# An antibody Fv against a Psychroflexus nucleoid-associated protein

## The starting design and how it sits

The starting design is an antibody Fv modelled across the nucleoid-associated protein SAMN04488027_10875 from Psychroflexus. All structures and outcomes here, including every verdict on binding, come from computation and not from experiment.

Target sequence: MFGDMMGMMNKIKETQAKVEETKKRLETVTLLEKSNDELLTVKITANREIKSIEIDDELLQDKEQLEDYLILTINKAIKKAGEVNEAEISAVAKDGLPDIPGLTS

Starting design: VH: DVQLKQSGPGLVQPSQSLSITCTVSGFSLTDYNVHWVRQSPGKGLEWLGVILIRGKTKYNAAFISRLTISKDNSKSQVFFKMNSLQANDTGIYYCGRLGHDVALDYWGQGTSVTVSS VL: DIQMTQTTSSLSASLGDRVTISCRASQDIVIHLNWYQQKPDGTVKLLIYYANKLHSGVPSRFSGSGSGTDYSLTISNLEQEDIATYFCQQDYLYPWTFGGGTKLEIK

This is the structural model for those sequences.
Amino acid sequence: MFGDMMGMMNKIKETQAKVEETKKRLETVTLLEKSNDELLTVKITANREIKSIEIDDELLQDKEQLEDYLILTINKAIKKAGEVNEAEISAVAKDGLPDIPGLTS
Amino acid sequence: DVQLKQSGPGLVQPSQSLSITCTVSGFSLTDYNVHWVRQSPGKGLEWLGVILIRGKTKYNAAFISRLTISKDNSKSQVFFKMNSLQANDTGIYYCGRLGHDVALDYWGQGTSVTVSS
Amino acid sequence: DIQMTQTTSSLSASLGDRVTISCRASQDIVIHLNWYQQKPDGTVKLLIYYANKLHSGVPSRFSGSGSGTDYSLTISNLEQEDIATYFCQQDYLYPWTFGGGTKLEIK
Repeated sequence: MFGDMMGMMNKIKETQAKVEETKKRLETVTLLEKSNDELLTVKITANREIKSIEIDDELLQDKEQLEDYLILTINKAIKKAGEVNEAEISAVAKDGLPDIPGLTS
Repeated sequence: DVQLKQSGPGLVQPSQSLSITCTVSGFSLTDYNVHWVRQSPGKGLEWLGVILIRGKTKYNAAFISRLTISKDNSKSQVFFKMNSLQANDTGIYYCGRLGHDVALDYWGQGTSVTVSS
Repeated sequence: DIQMTQTTSSLSASLGDRVTISCRASQDIVIHLNWYQQKPDGTVKLLIYYANKLHSGVPSRFSGSGSGTDYSLTISNLEQEDIATYFCQQDYLYPWTFGGGTKLEIK
């Protein structure tokens, strides 16, 4: 009985450590999200930090067009970075937790 | 109804050029990028290149010296030309539309190409 | 270039079965993974994009999962029309690359 409780508590602590390690790693995982014509490229981390924005000179001709491109492409980048983040954290959390009948239903 | 219809010769002699026309309907070439992919017995599926909505192209480095992709937006046609064909270029050549925030969501029927010895 | 590996080239199953097809990338492709179905007549259709998103019109018995370098396609309740070759493809970096394919056959 004590061994089972200590074993479960150790597993939970190991899972928490793996989650924190994964959060740290996701600060360096990057995505490149582009407008459809590839005139705008946003590099973002899986932790939603924008690292660079590359703008083709053609977009510099019309301020309102550039603003529209930025909004669309940056929002897409943030959404996809969030999806990567959630998938990676969820995978690590599920692997570390025991399947307890009745608890998940 | 989104459709990509391919035409072009099926039998090509060595060192000749391959030309395929991909005629699209149900969408505009000013709104969607078109990619080219081939399938060969030796290398399976290979990405060859893309023509972007504004006309810029990007090519697989293995093919860039002999591949040209172009289009005519008003005719809804994408043109694929590859020079200096050899036997290992035998395969099925596809055009495909890149869907917005999706993948290659519609493909042409394929053009079977045989390079005789 | 990113190499995509489908180690199972041929898979045999019975109608009603649940089958899983694996795909591994040579580096992290950050869920930039698509699945295509090629019918025996050469027709190619998109099934799954962005690792787990079902393309419009694709039956819900198809599903995708995975992250990092390891991805899979699952077909539940196998039907006769599912006889095809299944390809994974990464669109993370140019050149886009495909797995070698997994041919699904009915016992």

Numbering runs sequentially along each chain, without a standard antibody scheme. The heavy chain faces a target loop carrying Asn36, Asp37, Glu38 and Leu39, with salt bridges from heavy-chain Arg54 and Lys58. Heavy-chain Asp101 pairs with the target's Lys76. The light chain covers a hydrophobic patch at target Val29, Leu31 and Val84 and reaches the helix bearing Lys80 and Glu83.

Each candidate is made from, and compared with, the incumbent, the best design so far.

## Around the target's acidic loop

The first candidate is heavy-chain Lys58Tyr. The lysine forms a salt bridge with target Glu38 while lying near the like charge of target Lys34. This candidate underperforms badly in silico, and its complex cannot be modelled reliably. The attraction to Glu38, which a neutral ring cannot reproduce, probably matters more than the repulsion from Lys34.

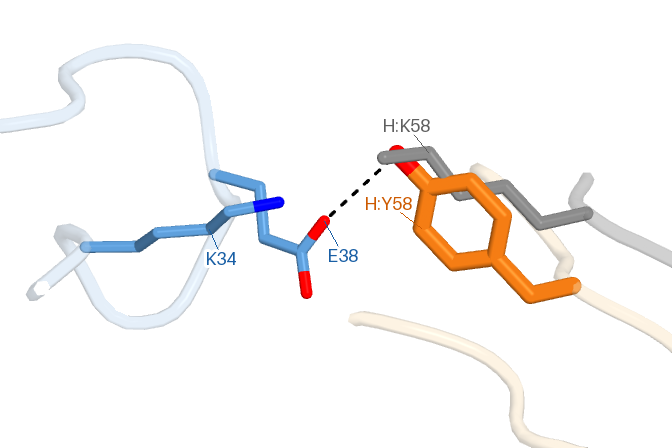
Heavy-chain Lys58Tyr beside Lys34 and Glu38, with the old side chain gray, the new one orange and target residues blue. Throughout, dashed lines are the polar contacts of just the one model drawn; the description keeps to bonds found in a majority of the models.

Heavy-chain Gly99Pro replaces a CDR3 residue with no lasting target contact. The predicted effect is positive, and the candidate becomes the incumbent. Proline makes no steady contact either, but hydrogen bonds appear from the heavy-chain Asp31 backbone and Asn33 to target Asn36, and from heavy-chain His100 to the backbone of target Lys34. Heavy-chain Arg54 loses its hydrogen bond to target Tyr69. Replacing flexible glycine may steady the loop and so position its neighbours.

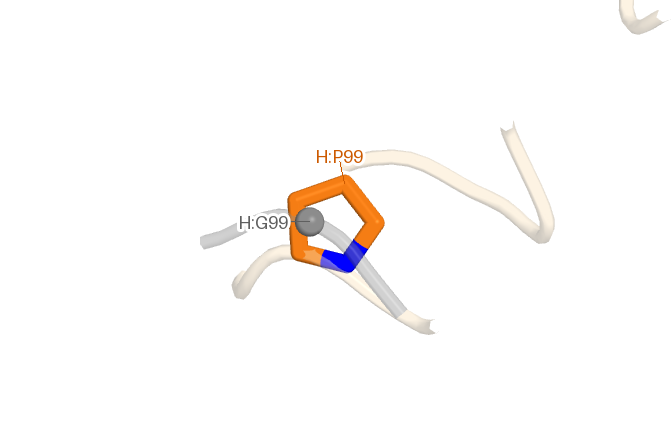
Heavy-chain Gly99Pro, with no target residue close enough to be drawn.

Another candidate combines heavy-chain Arg54Tyr with light-chain Val30His. The arginine rests against target Asp37 and Leu39 and forms salt bridges with Asp37 and Glu58, while the valine touches target Val29 and Val84. The pair ranks far worse and yields no dependable structure. Losing a positive charge at an acidic site could be responsible, as could putting a polar ring on a hydrophobic patch.

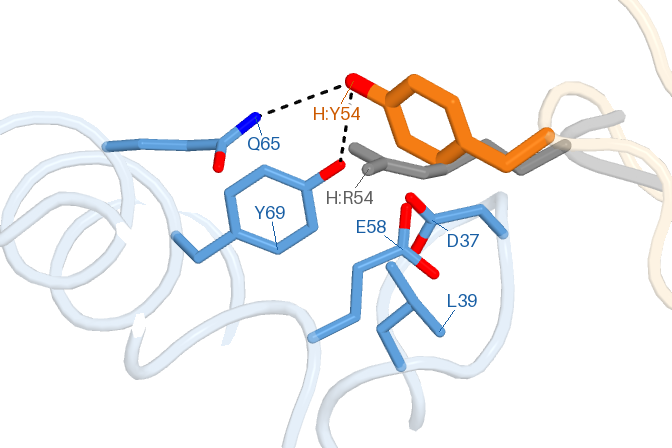
Heavy-chain Arg54Tyr with target Asp37, Leu39, Glu58, Gln65 and Tyr69.

Heavy-chain Asn33Tyr arrives together with heavy-chain Asp101Glu. Asn33 hydrogen-bonds to target Asn36, including its backbone. Asp101 forms salt bridges with target Lys76 and Lys80, lies against the latter, and sits near the like charge of Glu33. Binding is predicted to weaken sharply, and the Fv's placement becomes uncertain. Both changes lengthen a side chain and might upset closely spaced polar contacts, but their effects cannot be separated.

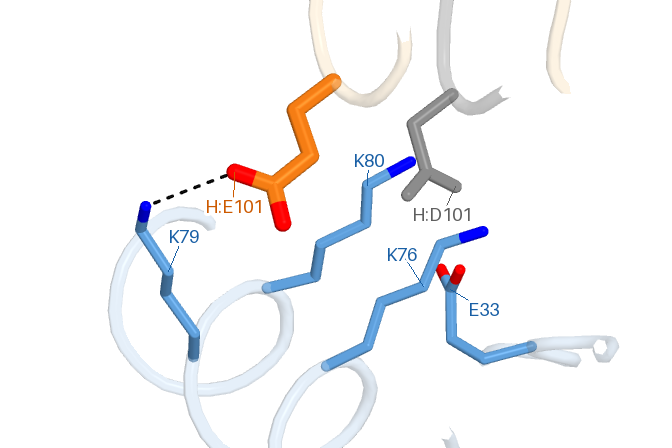
Heavy-chain Asp101Glu among target Glu33, Lys76, Lys79 and Lys80.

Next come heavy-chain His100Lys and light-chain Ala51Leu. The histidine hydrogen-bonds to target Lys76 and the Lys34 backbone and nestles against Ser35, Asn36 and Lys76, whereas the alanine has no steady partner. This candidate outperforms the incumbent in silico, and both changes carry forward. Lys100 keeps the contacts with Lys34, Ser35 and Asn36, gives up those with Lys76, and adds a salt bridge to target Glu33. Leu51 just grazes target Ala87, and neighbouring light-chain Tyr50 gains a hydrogen bond to the backbone of target Lys80. Either change could account for the gain.

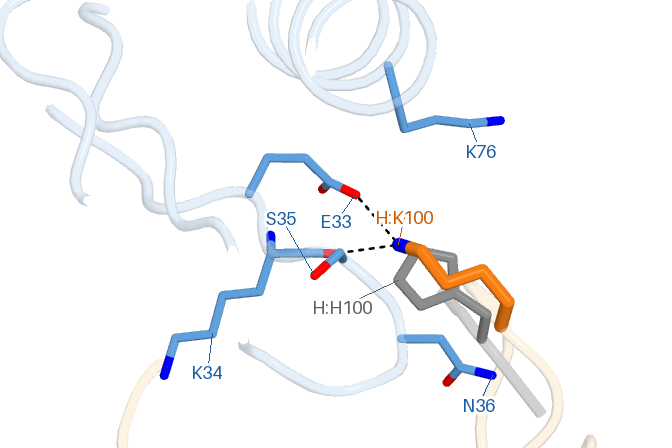
Heavy-chain His100Lys with target Glu33, Lys34, Ser35, Asn36 and Lys76.

## The CDR1 and CDR2 loops

Light-chain Asp28Thr removes a negative charge lying near target Glu88. The predicted effect is strongly negative. Threonine finds no steady partner, and the Fv shifts on the target. Light-chain Ile31 leaves target Ala87 for Leu31, light-chain His32 engages target Leu32, and heavy-chain Asn33 loses a hydrogen bond to target Asn36. Heavy-chain Lys58 also moves away from target Lys34. The shift may be the cost, although the aspartate's own contacts do not explain why it happens.

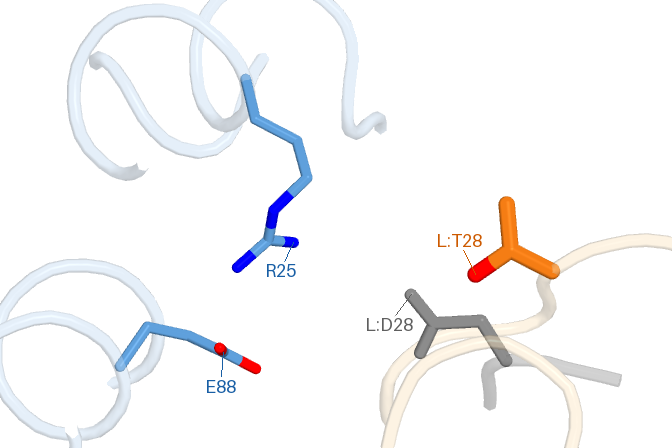
Light-chain Asp28Thr near target Arg25 and Glu88.

Heavy-chain Ile53Arg alters a residue lying against target Asn36 and Asp37. The candidate ranks much worse than the incumbent. Arginine nevertheless keeps that packing and adds a salt bridge to Asp37 and a hydrogen bond to target Tyr69. The contacts do not explain the result, and show that extra polar interactions need not make a better design.

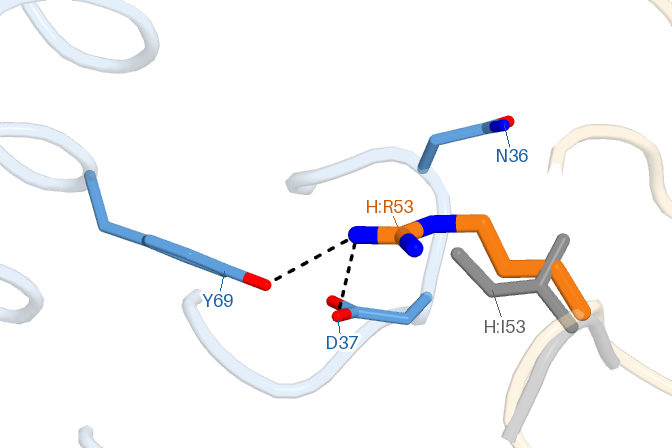
Heavy-chain Ile53Arg with target Asn36, Asp37 and Tyr69.

Light-chain His32Phe is paired with light-chain Lys53Tyr. The histidine leans on target Leu31, and the lysine forms a salt bridge with target Glu83. Together the changes are predicted to weaken binding greatly, and no trustworthy arrangement emerges. Tyrosine cannot replace the ion pair, and phenylalanine lacks histidine's polar atoms, but which matters is unresolved.

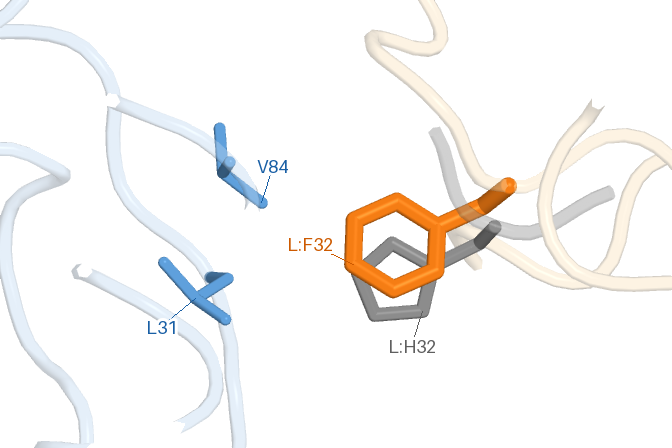
Light-chain His32Phe beside target Leu31 and Val84.

Heavy-chain Asn33Gly strips away the side chain that hydrogen-bonds to target Asn36. The candidate underperforms in silico. Glycine keeps no steady contact, and a salt bridge between heavy-chain Lys56 and target Asp56 also disappears. Asparagine's compact amide, able to donate and accept hydrogen bonds, seems well matched to this loop.

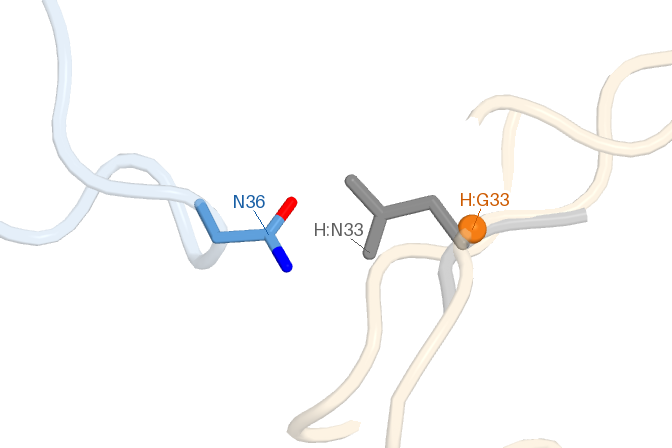
Heavy-chain Asn33Gly beside target Asn36.

## The CDR3 loops and their neighbours

One candidate joins heavy-chain Pro99Asp to light-chain Tyr94Asp. The proline has no regular target contact, while the tyrosine hydrogen-bonds to target Glu38. The pair is predicted to strengthen binding and becomes the incumbent. Neither aspartate touches the target steadily. Heavy-chain Lys58 now lies against Glu38, and heavy-chain Asp101 loses both its unfavourable proximity to target Glu33 and its packing against Lys76. The salt bridge from heavy-chain Lys56 to target Asp56 is lost too. The benefit appears indirect and cannot be assigned to either change, though position 99 evidently does not require proline.

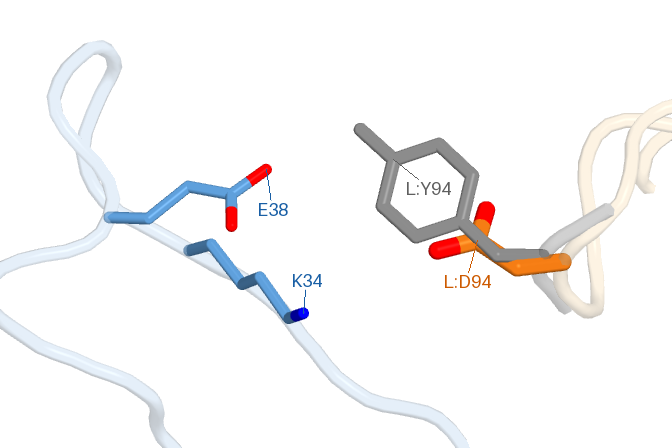
Light-chain Tyr94Asp near target Lys34 and Glu38.

Heavy-chain Asn33Asp is tried with light-chain Val30Asn. The former residue hydrogen-bonds to target Asn36, and the latter sits against target Val29 and Val84. The predicted effect is severely negative, with no reliable model of the complex. Aspartate cannot donate the amide's hydrogen bonds and brings negative charge toward an acidic loop, while asparagine is polar for a site lined by valines. Either mismatch could be enough.

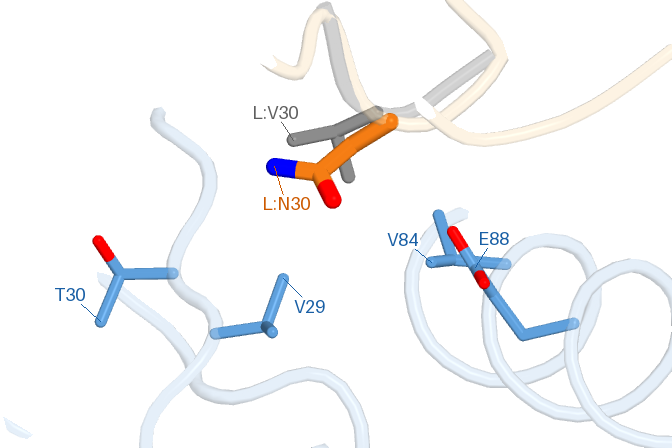
Light-chain Val30Asn, laid onto the earlier design's pose, with target Val29, Thr30, Val84 and Glu88.

Light-chain Tyr92Lys replaces a ring that rests on target Leu31 and hydrogen-bonds to the backbone of target Thr30. This candidate ranks far worse. Lysine holds neither contact. Light-chain Tyr50 gains a hydrogen bond to target Lys80, but light-chain Ile31 leaves target Ala87. Heavy-chain Asn33 loses a hydrogen bond to target Asn36, and heavy-chain Arg54 loses the one it had regained with target Tyr69. A flexible, charged side chain is probably a poor cover for Leu31.

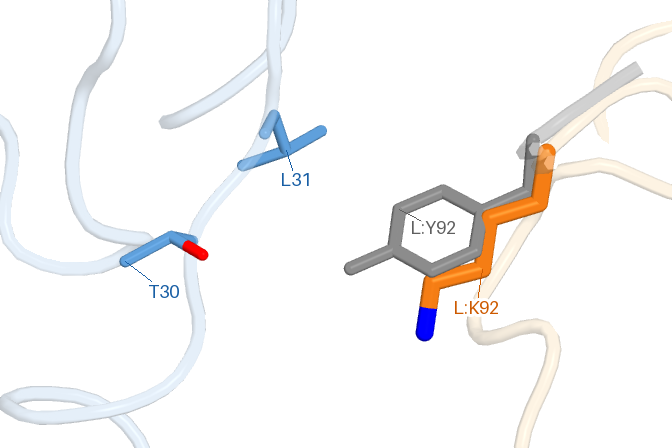
Light-chain Tyr92Lys beside target Thr30 and Leu31.

## The sites at target Asp37 and Leu31

Heavy-chain Arg54Phe changes the residue that forms salt bridges with target Asp37 and Glu58, hydrogen-bonds to Tyr69, and lies against Asp37 and Leu39. Binding is predicted to weaken. Phenylalanine preserves the packing but none of the polar contacts, suggesting that bulk does only part of arginine's job.

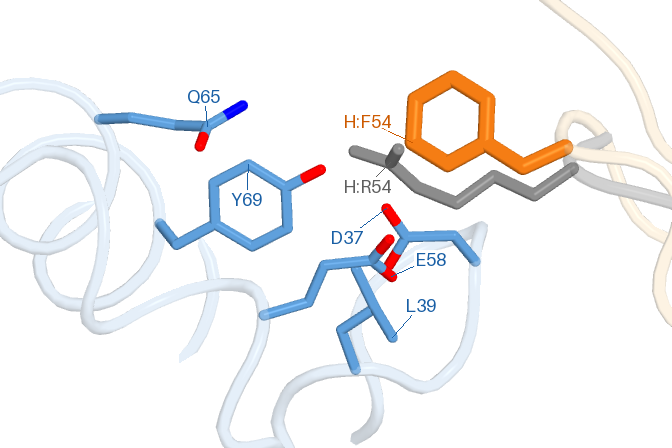
Heavy-chain Arg54Phe with target Asp37, Leu39, Glu58, Gln65 and Tyr69.

Light-chain Tyr92Phe removes only the hydroxyl from the residue touching target Leu31 and the Thr30 backbone. The candidate ranks about level, and the incumbent stays. Phenylalanine still rests on Leu31, while the hydrogen bond to Thr30 is gone. Compared with lysine, this suggests that the ring does the useful work and the hydroxyl adds little.

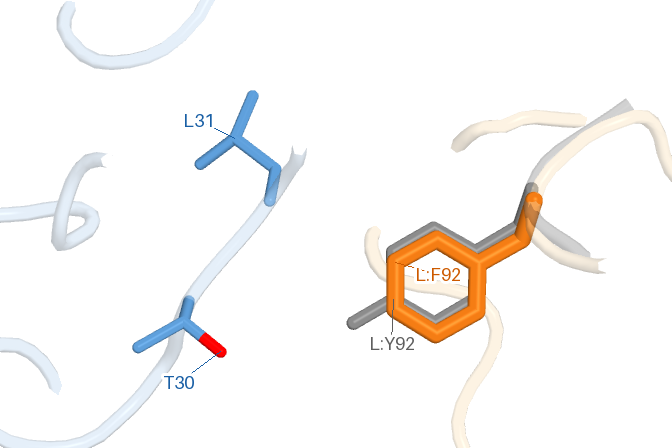
Light-chain Tyr92Phe beside target Thr30 and Leu31.

Heavy-chain Arg54Glu reverses the charge facing target Asp37 and Glu58, at the residue that also contacts Leu39 and Tyr69. It underperforms by a wide margin in silico. Glutamate retains only some packing against Asp37. It probably fares worse than phenylalanine because it also gives up Leu39 and puts a negative charge among acids.

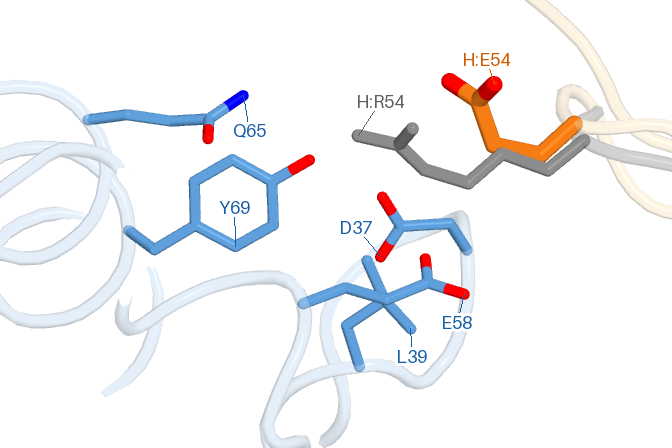
Heavy-chain Arg54Glu with target Asp37, Leu39, Glu58, Gln65 and Tyr69.

## The interface as a whole

The best design overall carries heavy-chain Gly99Asp and His100Lys with light-chain Ala51Leu and Tyr94Asp. It ranks far better than the start, and its interface is modelled with confidence.

Final design: VH: DVQLKQSGPGLVQPSQSLSITCTVSGFSLTDYNVHWVRQSPGKGLEWLGVILIRGKTKYNAAFISRLTISKDNSKSQVFFKMNSLQANDTGIYYCGRLDKDVALDYWGQGTSVTVSS VL: DIQMTQTTSSLSASLGDRVTISCRASQDIVIHLNWYQQKPDGTVKLLIYYLNKLHSGVPSRFSGSGSGTDYSLTISNLEQEDIATYFCQQDYLDPWTFGGGTKLEIK

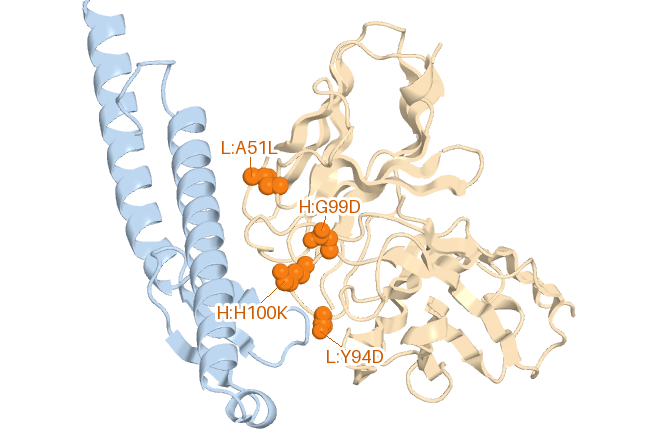
The whole final complex, with the target pale blue, the binder pale orange and side chains that differ from the start as orange spheres.

On the heavy chain, the predictions favor positive charges facing the target's acids: Arg54 at Asp37 and Glu58, and Lys58 at Glu38. They also favor a small amide at position 33 for target Asn36, and isoleucine over arginine at 53. On the light chain, they favor an aromatic ring at 92 against target Leu31 and the retention of Asp28.

Light-chain Val30 on the hydrophobic patch, light-chain His32 at target Leu31, light-chain Lys53 at target Glu83 and heavy-chain Asp101 at target Lys76 also look worth keeping, though each is changed only in combination.

The predicted gains come from positions with few or shifting contacts. Even heavy-chain Lys100 ends up against target Asn36 and near the like charge of Lys76, without its earlier salt bridge to Glu33. The predictions therefore favor adjusting such supporting positions while leaving the main contacts intact. They argue against neutralizing or reversing the charges that meet the target's acids, placing polar side chains on its hydrophobic patch, and assuming that an added salt bridge or a removed repulsion must help.